The starting design is a nanobody modelled against the putative pre-16S rRNA nuclease of Desulforudis audaxviator.

Target sequence: MRLMGLDIGDRRIGVALTDENGVAAYPLEVLERTSPEKDLRRITEIIDQYGVERVVAGLPKTLSGQIGPQGDKVLSFLDKLRVRSTVPVITWDERLTTAEVEKLLVSADLGRRRRRKVVDKLAATLILNSYLNSRKSGRNT

Starting nanobody: QLQLVESGGGLVQAGGSMRLSCAASRNMNNGVMGWHRQAPGKQRELVAKILRSYTYYADSVKGRFTISRDNTKNTVYLQMNSLKVEDTAVYYCAANGLYSVEVYWGQGTQVTVSS

The predicted pose of the binder on its target:
Amino acid sequence: MRLMGLDIGDRRIGVALTDENGVAAYPLEVLERTSPEKDLRRITEIIDQYGVERVVAGLPKTLSGQIGPQGDKVLSFLDKLRVRSTVPVITWDERLTTAEVEKLLVSADLGRRRRRKVVDKLAATLILNSYLNSRKSGRNT
Amino acid sequence: QLQLVESGGGLVQAGGSMRLSCAASRNMNNGVMGWHRQAPGKQRELVAKILRSYTYYADSVKGRFTISRDNTKNTVYLQMNSLKVEDTAVYYCAANGLYSVEVYWGQGTQVTVSS
């Protein structure tokens, strides 16, 4: 089962895929957002091209665990994606992956600007890896 | 645990109209419902989907087909107008919960458009 990971930001959307067995995630591309129609069309093209069977999108939450304005934007975009998608679209909590990534990048002594570029490029992959790790805890033995 | 039952298919002449119905065995107001079709020798394709006020149509059916739902009857409809021979296929109802990975399918209903 090939999965897609999505990191939906205001200016860019990070896209990651797994292999066809859903074992290892890798970054595919970063979409520069233009319009909802073009953004959604590109995502559905990738779904069709790679035979994606499930989409996992990061859902940003506040420190208190509530869905804030950014989370609301993501959910609105995902509703539009769902009516276009041939496959299920689910959300995944981003809080754990974001903190872990920043810790790693600080330890690598990267500058703030370079850290942001690396985070943007990897975020969808880390969302997808976090989801995959949770599946291994007894769902598909 | 979710059953979908399609009805309304049959034979129609090109240029004609037909309405398909799909009744769900339980409330799907917070779910995605839609129609797919499979023509002989072709892969199954998405025709139309509805989630709340959002709708989507395949390019091949835009302007001719209309998806709607009656939440009081747990039923989704596909109104098909200006039918073409190319619309001949088995039409499948599909549904899933908003954030569920499980997709439920109906058994399909045949639509045949004769010239």

All structures and outcomes here are computed, and none has been checked by experiment. Residues are numbered sequentially along each chain, without an antibody scheme.

The nanobody's CDR2 lies along the target helix spanning Asp79 to Arg84, with binder Arg52 forming a salt bridge to Asp79. Binder Val32, Leu51 and Leu98 gather around target Arg82. Framework Leu46 meets target Thr86, while CDR3 extends over target Pro88 and the neighbouring strands.

## Design 1

Q: Binder Tyr56 rests on target Val83 and Arg84, and Leu98 hydrogen-bonds through its backbone to target Arg82. What would you expect Tyr56→Trp + Leu98→Gln to do to binding?

A: Probably weaken it. No reliable pose emerges, and neither replacement can be blamed alone.

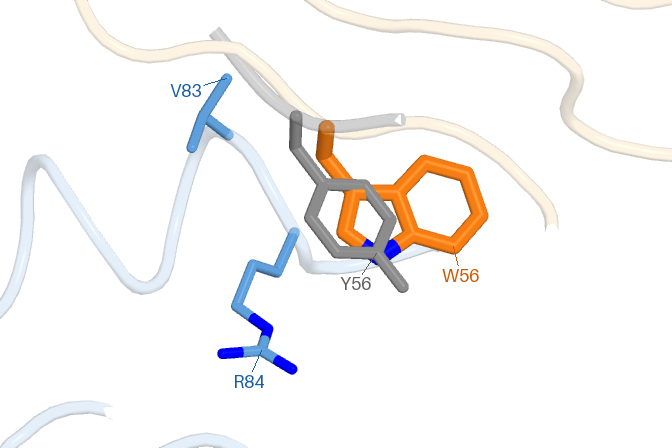
Tyr56→Trp, with the old side chain gray, the new one orange, and target Val83 and Arg84 blue. In every panel, a dashed line is a polar contact in that particular model; only those that persist from model to model count as bonds in the text.

## Design 2

Q: Binder Tyr54 lies against target Asp79, Lys80 and Val83. Does Tyr54→Arg weaken or strengthen the association?

A: It is predicted to weaken it greatly, leaving the pose uncertain. A positive charge may sit poorly beside Lys80 and nonpolar Val83.

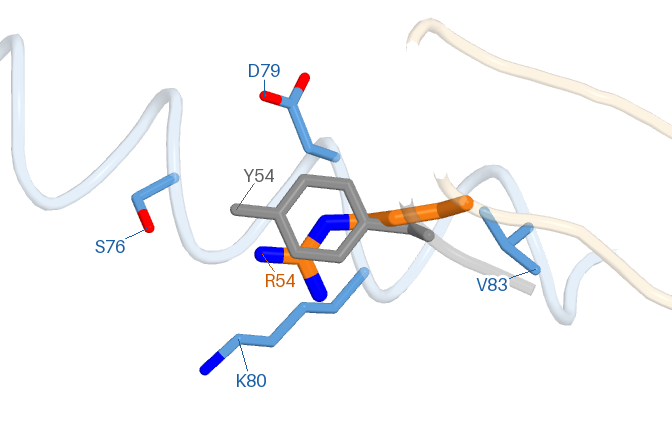
Tyr54→Arg beside target Asp79, Lys80 and Val83.

## Design 3

Q: At that same helix contact, would Tyr54→Leu count as affinity maturation?

A: Yes, predicted affinity rises sharply, making this the best design so far. Leucine keeps the same partners, and its compact, nonpolar shape plausibly fits them better.

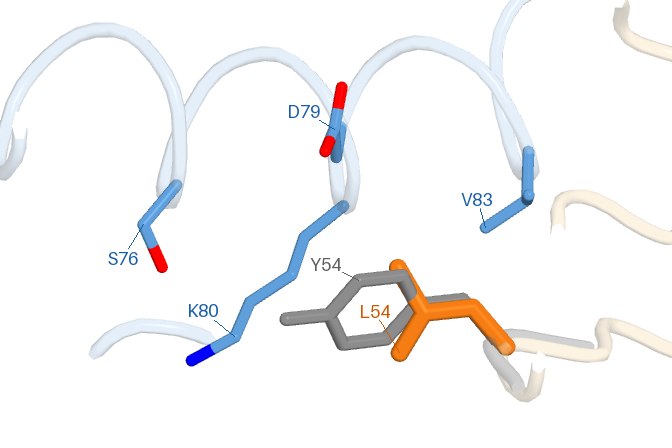
Tyr54→Leu beside target Asp79, Lys80 and Val83.

## Design 4

Q: With Leu54 carried forward, binder Tyr56 still covers target Val83 and Arg84. Can you tell whether Tyr56→Ile improves or worsens binding?

A: It worsens predicted binding badly. Branching close to the backbone may be awkward here, though there is no dependable pose to show it.

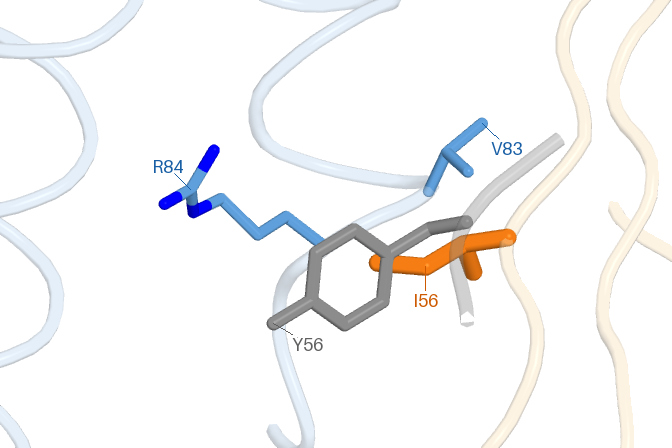
Tyr56→Ile near target Val83 and Arg84.

## Design 5

Q: Binder Tyr56 sits on the helix, while Val101 touches target Arg54 and Ile90. What should Tyr56→Ala + Val101→Pro do to binding?

A: Probably strengthen it, and both are carried forward. Each keeps its partners, and binder Tyr99 now reaches target Thr91. Proline may steady CDR3, or alanine may let the nanobody settle closer, but their contributions cannot be separated.

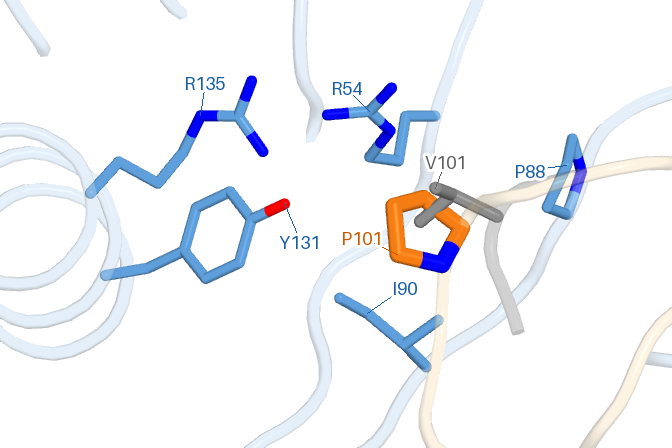
Val101→Pro near target Arg54, Pro88 and Ile90.

## Design 6

Q: Binder Val32 leans on target Arg82, and Pro101 on target Arg54 and Ile90. Does Val32→Tyr + Pro101→Ala weaken or strengthen the association?

A: It weakens the modelled association severely. The nanobody cannot be placed with confidence, and either replacement could be responsible.

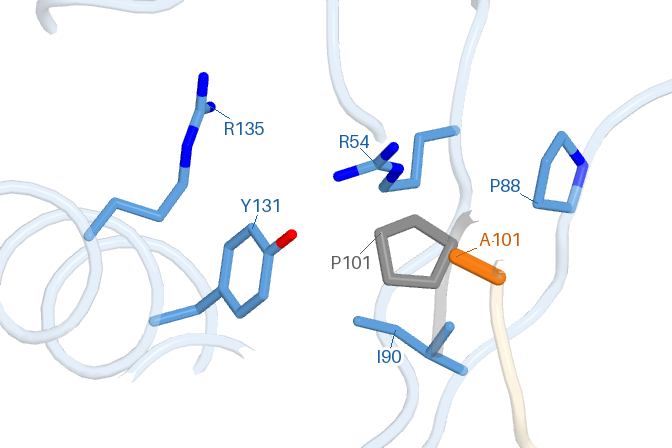
Pro101→Ala near target Arg54, Pro88 and Ile90.

## Design 7

Q: Would Val32→Tyr alone, at the contact with target Arg82, mature affinity?

A: No, computed affinity falls steeply, again without a trustworthy pose. Tyrosine is therefore harmful by itself, perhaps because its ring crowds Arg82.

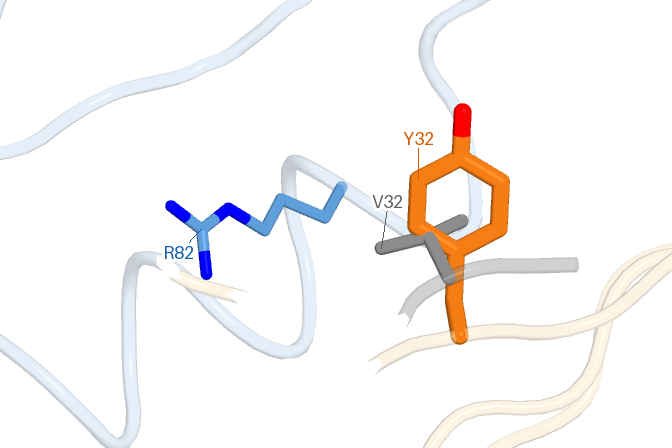
Val32→Tyr beside target Arg82.

## Design 8

Q: Binder Tyr99 rests against target Thr91. Does Tyr99→Asn improve or worsen binding?

A: It improves predicted binding and joins the best design so far. Asparagine hydrogen-bonds to target Arg82 and to both the side chain and backbone of Thr91. These bonds seem to outweigh binder Pro101 losing touch with target Ile90.

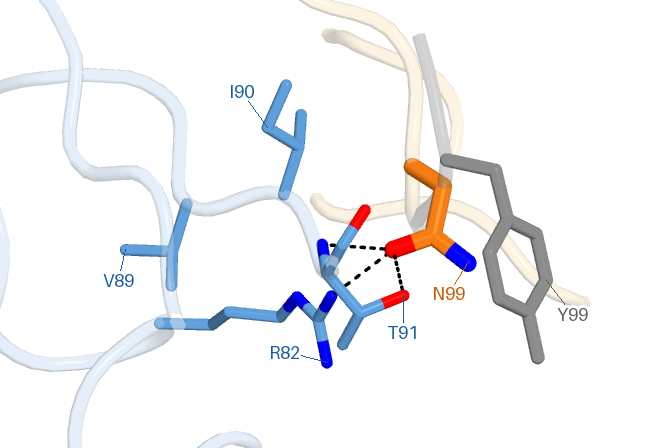
Tyr99→Asn near target Arg82 and Thr91.

## Design 9

Q: Binder Pro101 now touches only target Arg54. What do you expect Pro101→Asp to do to binding?

A: Probably weaken it, although aspartate keeps the contact and adds a salt bridge to Arg54. That pairing may not repay the loss of proline's rigidity.

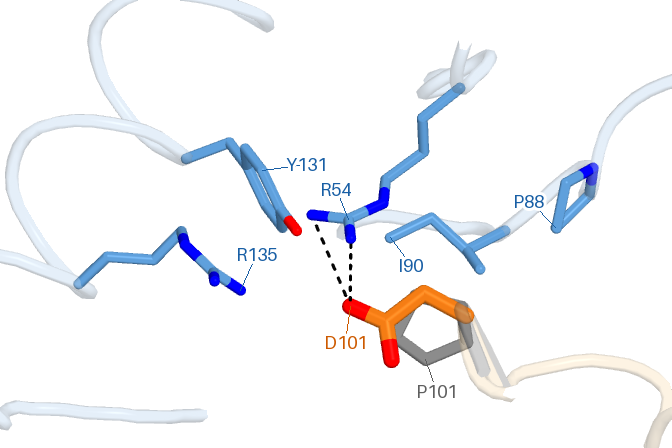
Pro101→Asp near target Arg54 and Ile90.

## Design 10

Q: Binder Leu54 nestles among target Asp79, Lys80 and Val83. Does Leu54→Ala weaken or strengthen the association?

A: A large weakening is predicted. Alanine touches the same residues, but binder Val32, Leu46 and Pro101 lose their respective contacts with target Arg82, Thr86 and Arg54. Leucine's bulk may help seat the whole nanobody.

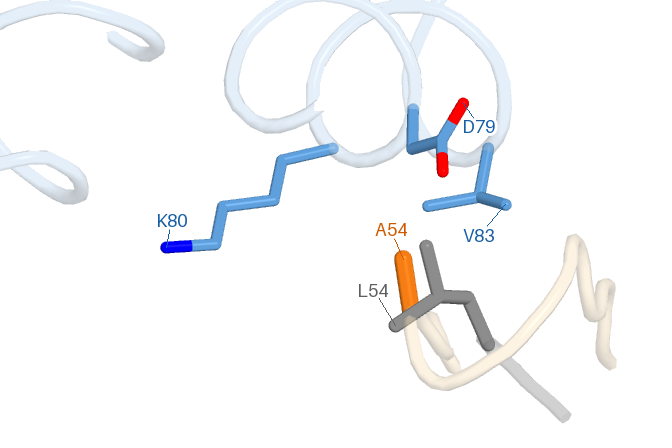
Leu54→Ala beside target Asp79, Lys80 and Val83.

## Design 11

Q: Binder Leu98 and Asn99 both engage target Arg82, and Asn99 also bonds to target Thr91. Would Leu98→Asp + Asn99→Gly mature affinity?

A: No, it erodes predicted affinity heavily. Aspartate finds no lasting partner, and glycine only grazes target Ile90, which binder Pro101 regains. Losing these holds on Arg82 and Thr91 is the likely cost of the pair.

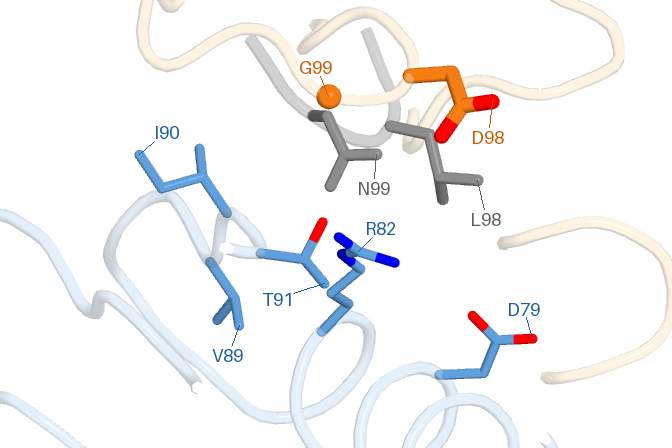
Leu98→Asp + Asn99→Gly near target Arg82, Ile90 and Thr91.

## Design 12

Q: Binder Ala56 meets target Val83, and Pro101 meets target Arg54. Can you tell whether Ala56→Tyr + Pro101→Leu improves or worsens binding?

A: It worsens modelled binding. Tyrosine adds target Arg84 and leucine adds target Ile90, so the contacts do not explain the decline.

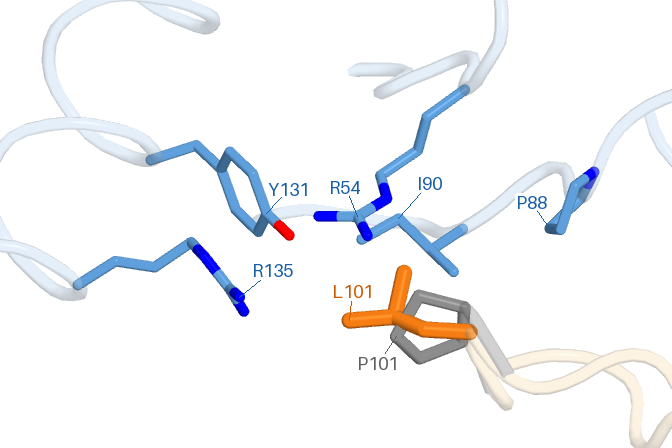
Pro101→Leu near target Arg54 and Ile90.

## Design 13

Q: What would you expect from Ala56→Met alone, at the contact with target Val83?

A: Probably much weaker binding. Methionine also reaches target Arg84, and binder Lys49 gains a hydrogen bond to the backbone of target Arg82. These gains leave the loss unexplained, though the longer side chain may shift CDR2 unfavorably.

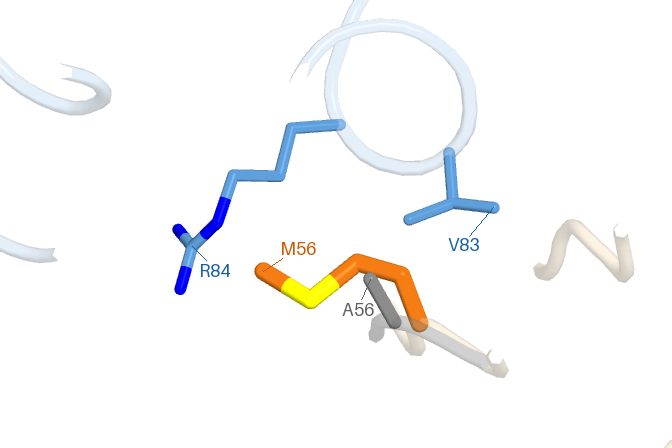
Ala56→Met near target Val83 and Arg84.

## Design 14

Q: Binder Asn99 links target Arg82 and Thr91. Does Asn99→Trp weaken or strengthen the association?

A: It is expected to weaken it. Tryptophan trades those hydrogen bonds for packing against target Leu59 and Thr91. Binder Leu98 gains backbone bonds to Thr91 and Pro101 regains target Ile90, apparently without making up for the lost link.

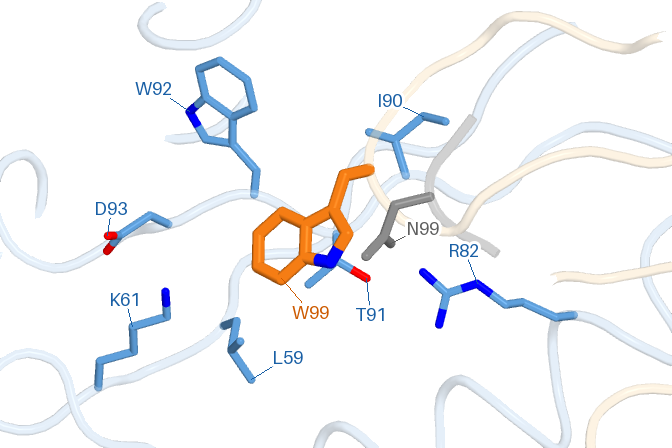
Asn99→Trp near target Leu59, Arg82 and Thr91.

## Design 15

Q: Binder Asn96 only brushes target Pro88. Would Asn96→Tyr be an affinity-maturing replacement?

A: No, predicted affinity drops sharply. Tyrosine makes no stable target contact, binder Asn99 loses its bond to the target Thr91 backbone, and binder Val103 leaves Pro88. Binder Lys49 gains a bond to the target Arg82 backbone, but the ring probably displaces CDR3.

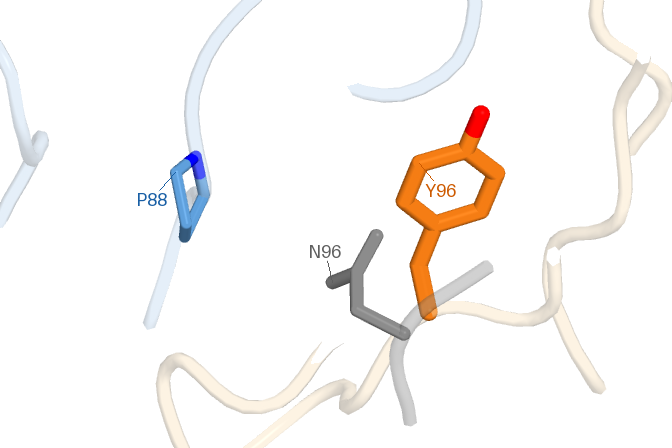
Asn96→Tyr near target Pro88.

## Design 16

Q: Binder Val32 touches target Arg82, while Lys49 lies on target Val83 and bonds to the backbone of target Ser85. Does Val32→Gln + Lys49→Ser improve or worsen binding?

A: It worsens computed binding. Glutamine adds a bond to the Arg82 backbone, and binder Leu51 and Pro101 pick up target Val83 and Ile90, respectively. Serine keeps Val83 but loses the Ser85 bond, a possible cause that this pair cannot isolate.

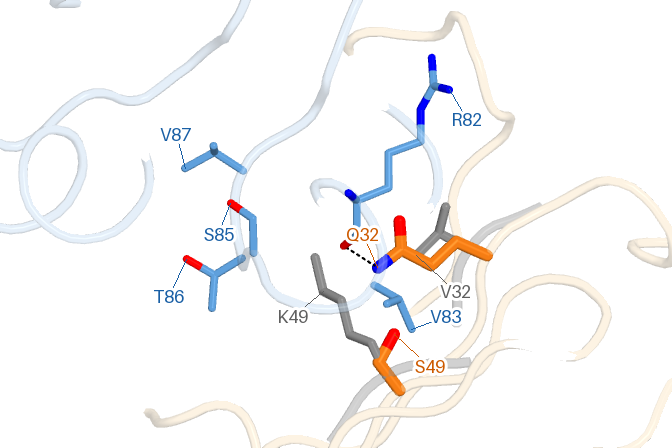
Val32→Gln + Lys49→Ser near target Arg82, Val83 and Ser85.

## Design 17

Q: Binder Val103 sits against target Pro88. What might Val103→Ala do to binding?

A: Probably weaken it. Alanine hardly reaches Pro88, and a new hydrogen bond from the backbone of binder Pro101 to target Arg54 seems not to replace that nonpolar contact.

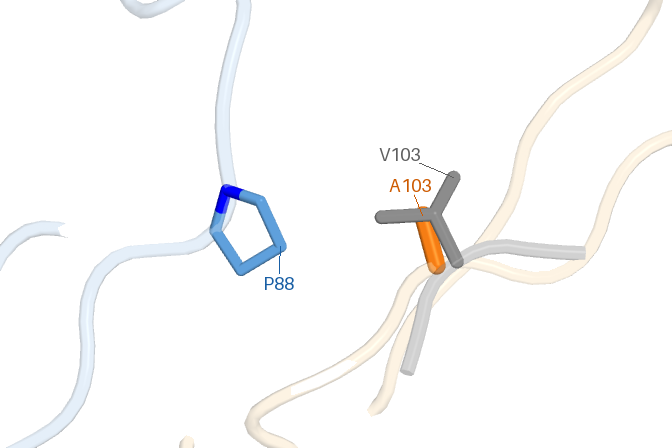
Val103→Ala beside target Pro88.

## Design 18

Q: Binder Asn99 hydrogen-bonds to target Arg82 and Thr91. Does Asn99→Glu weaken or strengthen the association?

A: Neither, as predicted binding is about the same, so asparagine stays. Glutamate keeps the Thr91 bonds and forms a salt bridge with Arg82, suggesting that linking them matters more than charge.

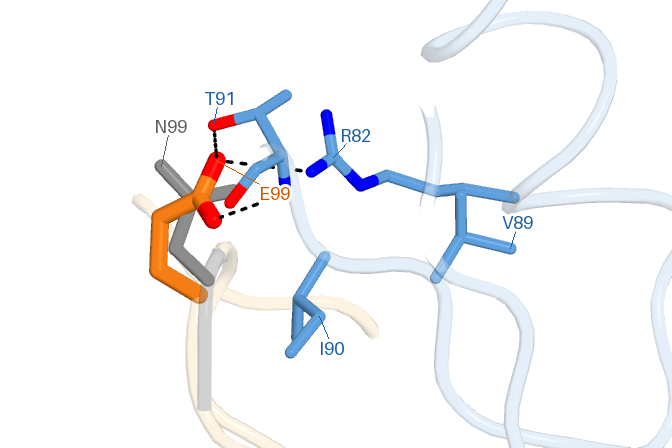
Asn99→Glu near target Arg82 and Thr91.

## What the predictions favor

The best design overall carries Tyr54→Leu + Tyr56→Ala + Tyr99→Asn + Val101→Pro and is predicted to bind far better than the start. Its confidently modelled interface also includes a salt bridge from framework Asp59 to target Arg41.

Its sequence: QLQLVESGGGLVQAGGSMRLSCAASRNMNNGVMGWHRQAPGKQRELVAKILRSLTAYADSVKGRFTISRDNTKNTVYLQMNSLKVEDTAVYYCAANGLNSPEVYWGQGTQVTVSS

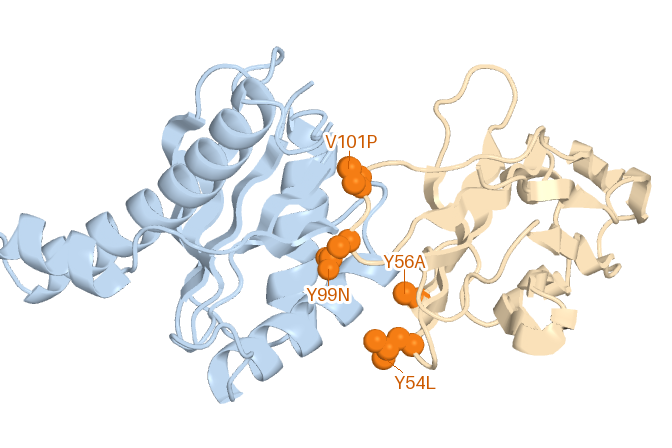
The final complex, with the target pale blue, the binder pale orange and side chains that differ from the start as orange spheres.

Along the target helix, the predictions favor a medium-sized nonpolar side chain at binder position 54, where leucine far outdoes tyrosine and alanine, and arginine fares badly. They favor alanine at 56, although size alone is no guide, since tyrosine beats isoleucine there. Binder Val32, Lys49 and Leu98 appear worth keeping around target Arg82 and Ser85, though the evidence for the last two comes from paired replacements.

In CDR3, they favor asparagine or glutamate at 99 to link target Arg82 with Thr91, proline over aspartate at 101, and valine's reach at 103 to cover target Pro88. They argue against tyrosine at binder positions 32 and 96, aromatic rings at 99, and isoleucine or methionine at 56. Added contacts alone are a poor reason to accept a replacement.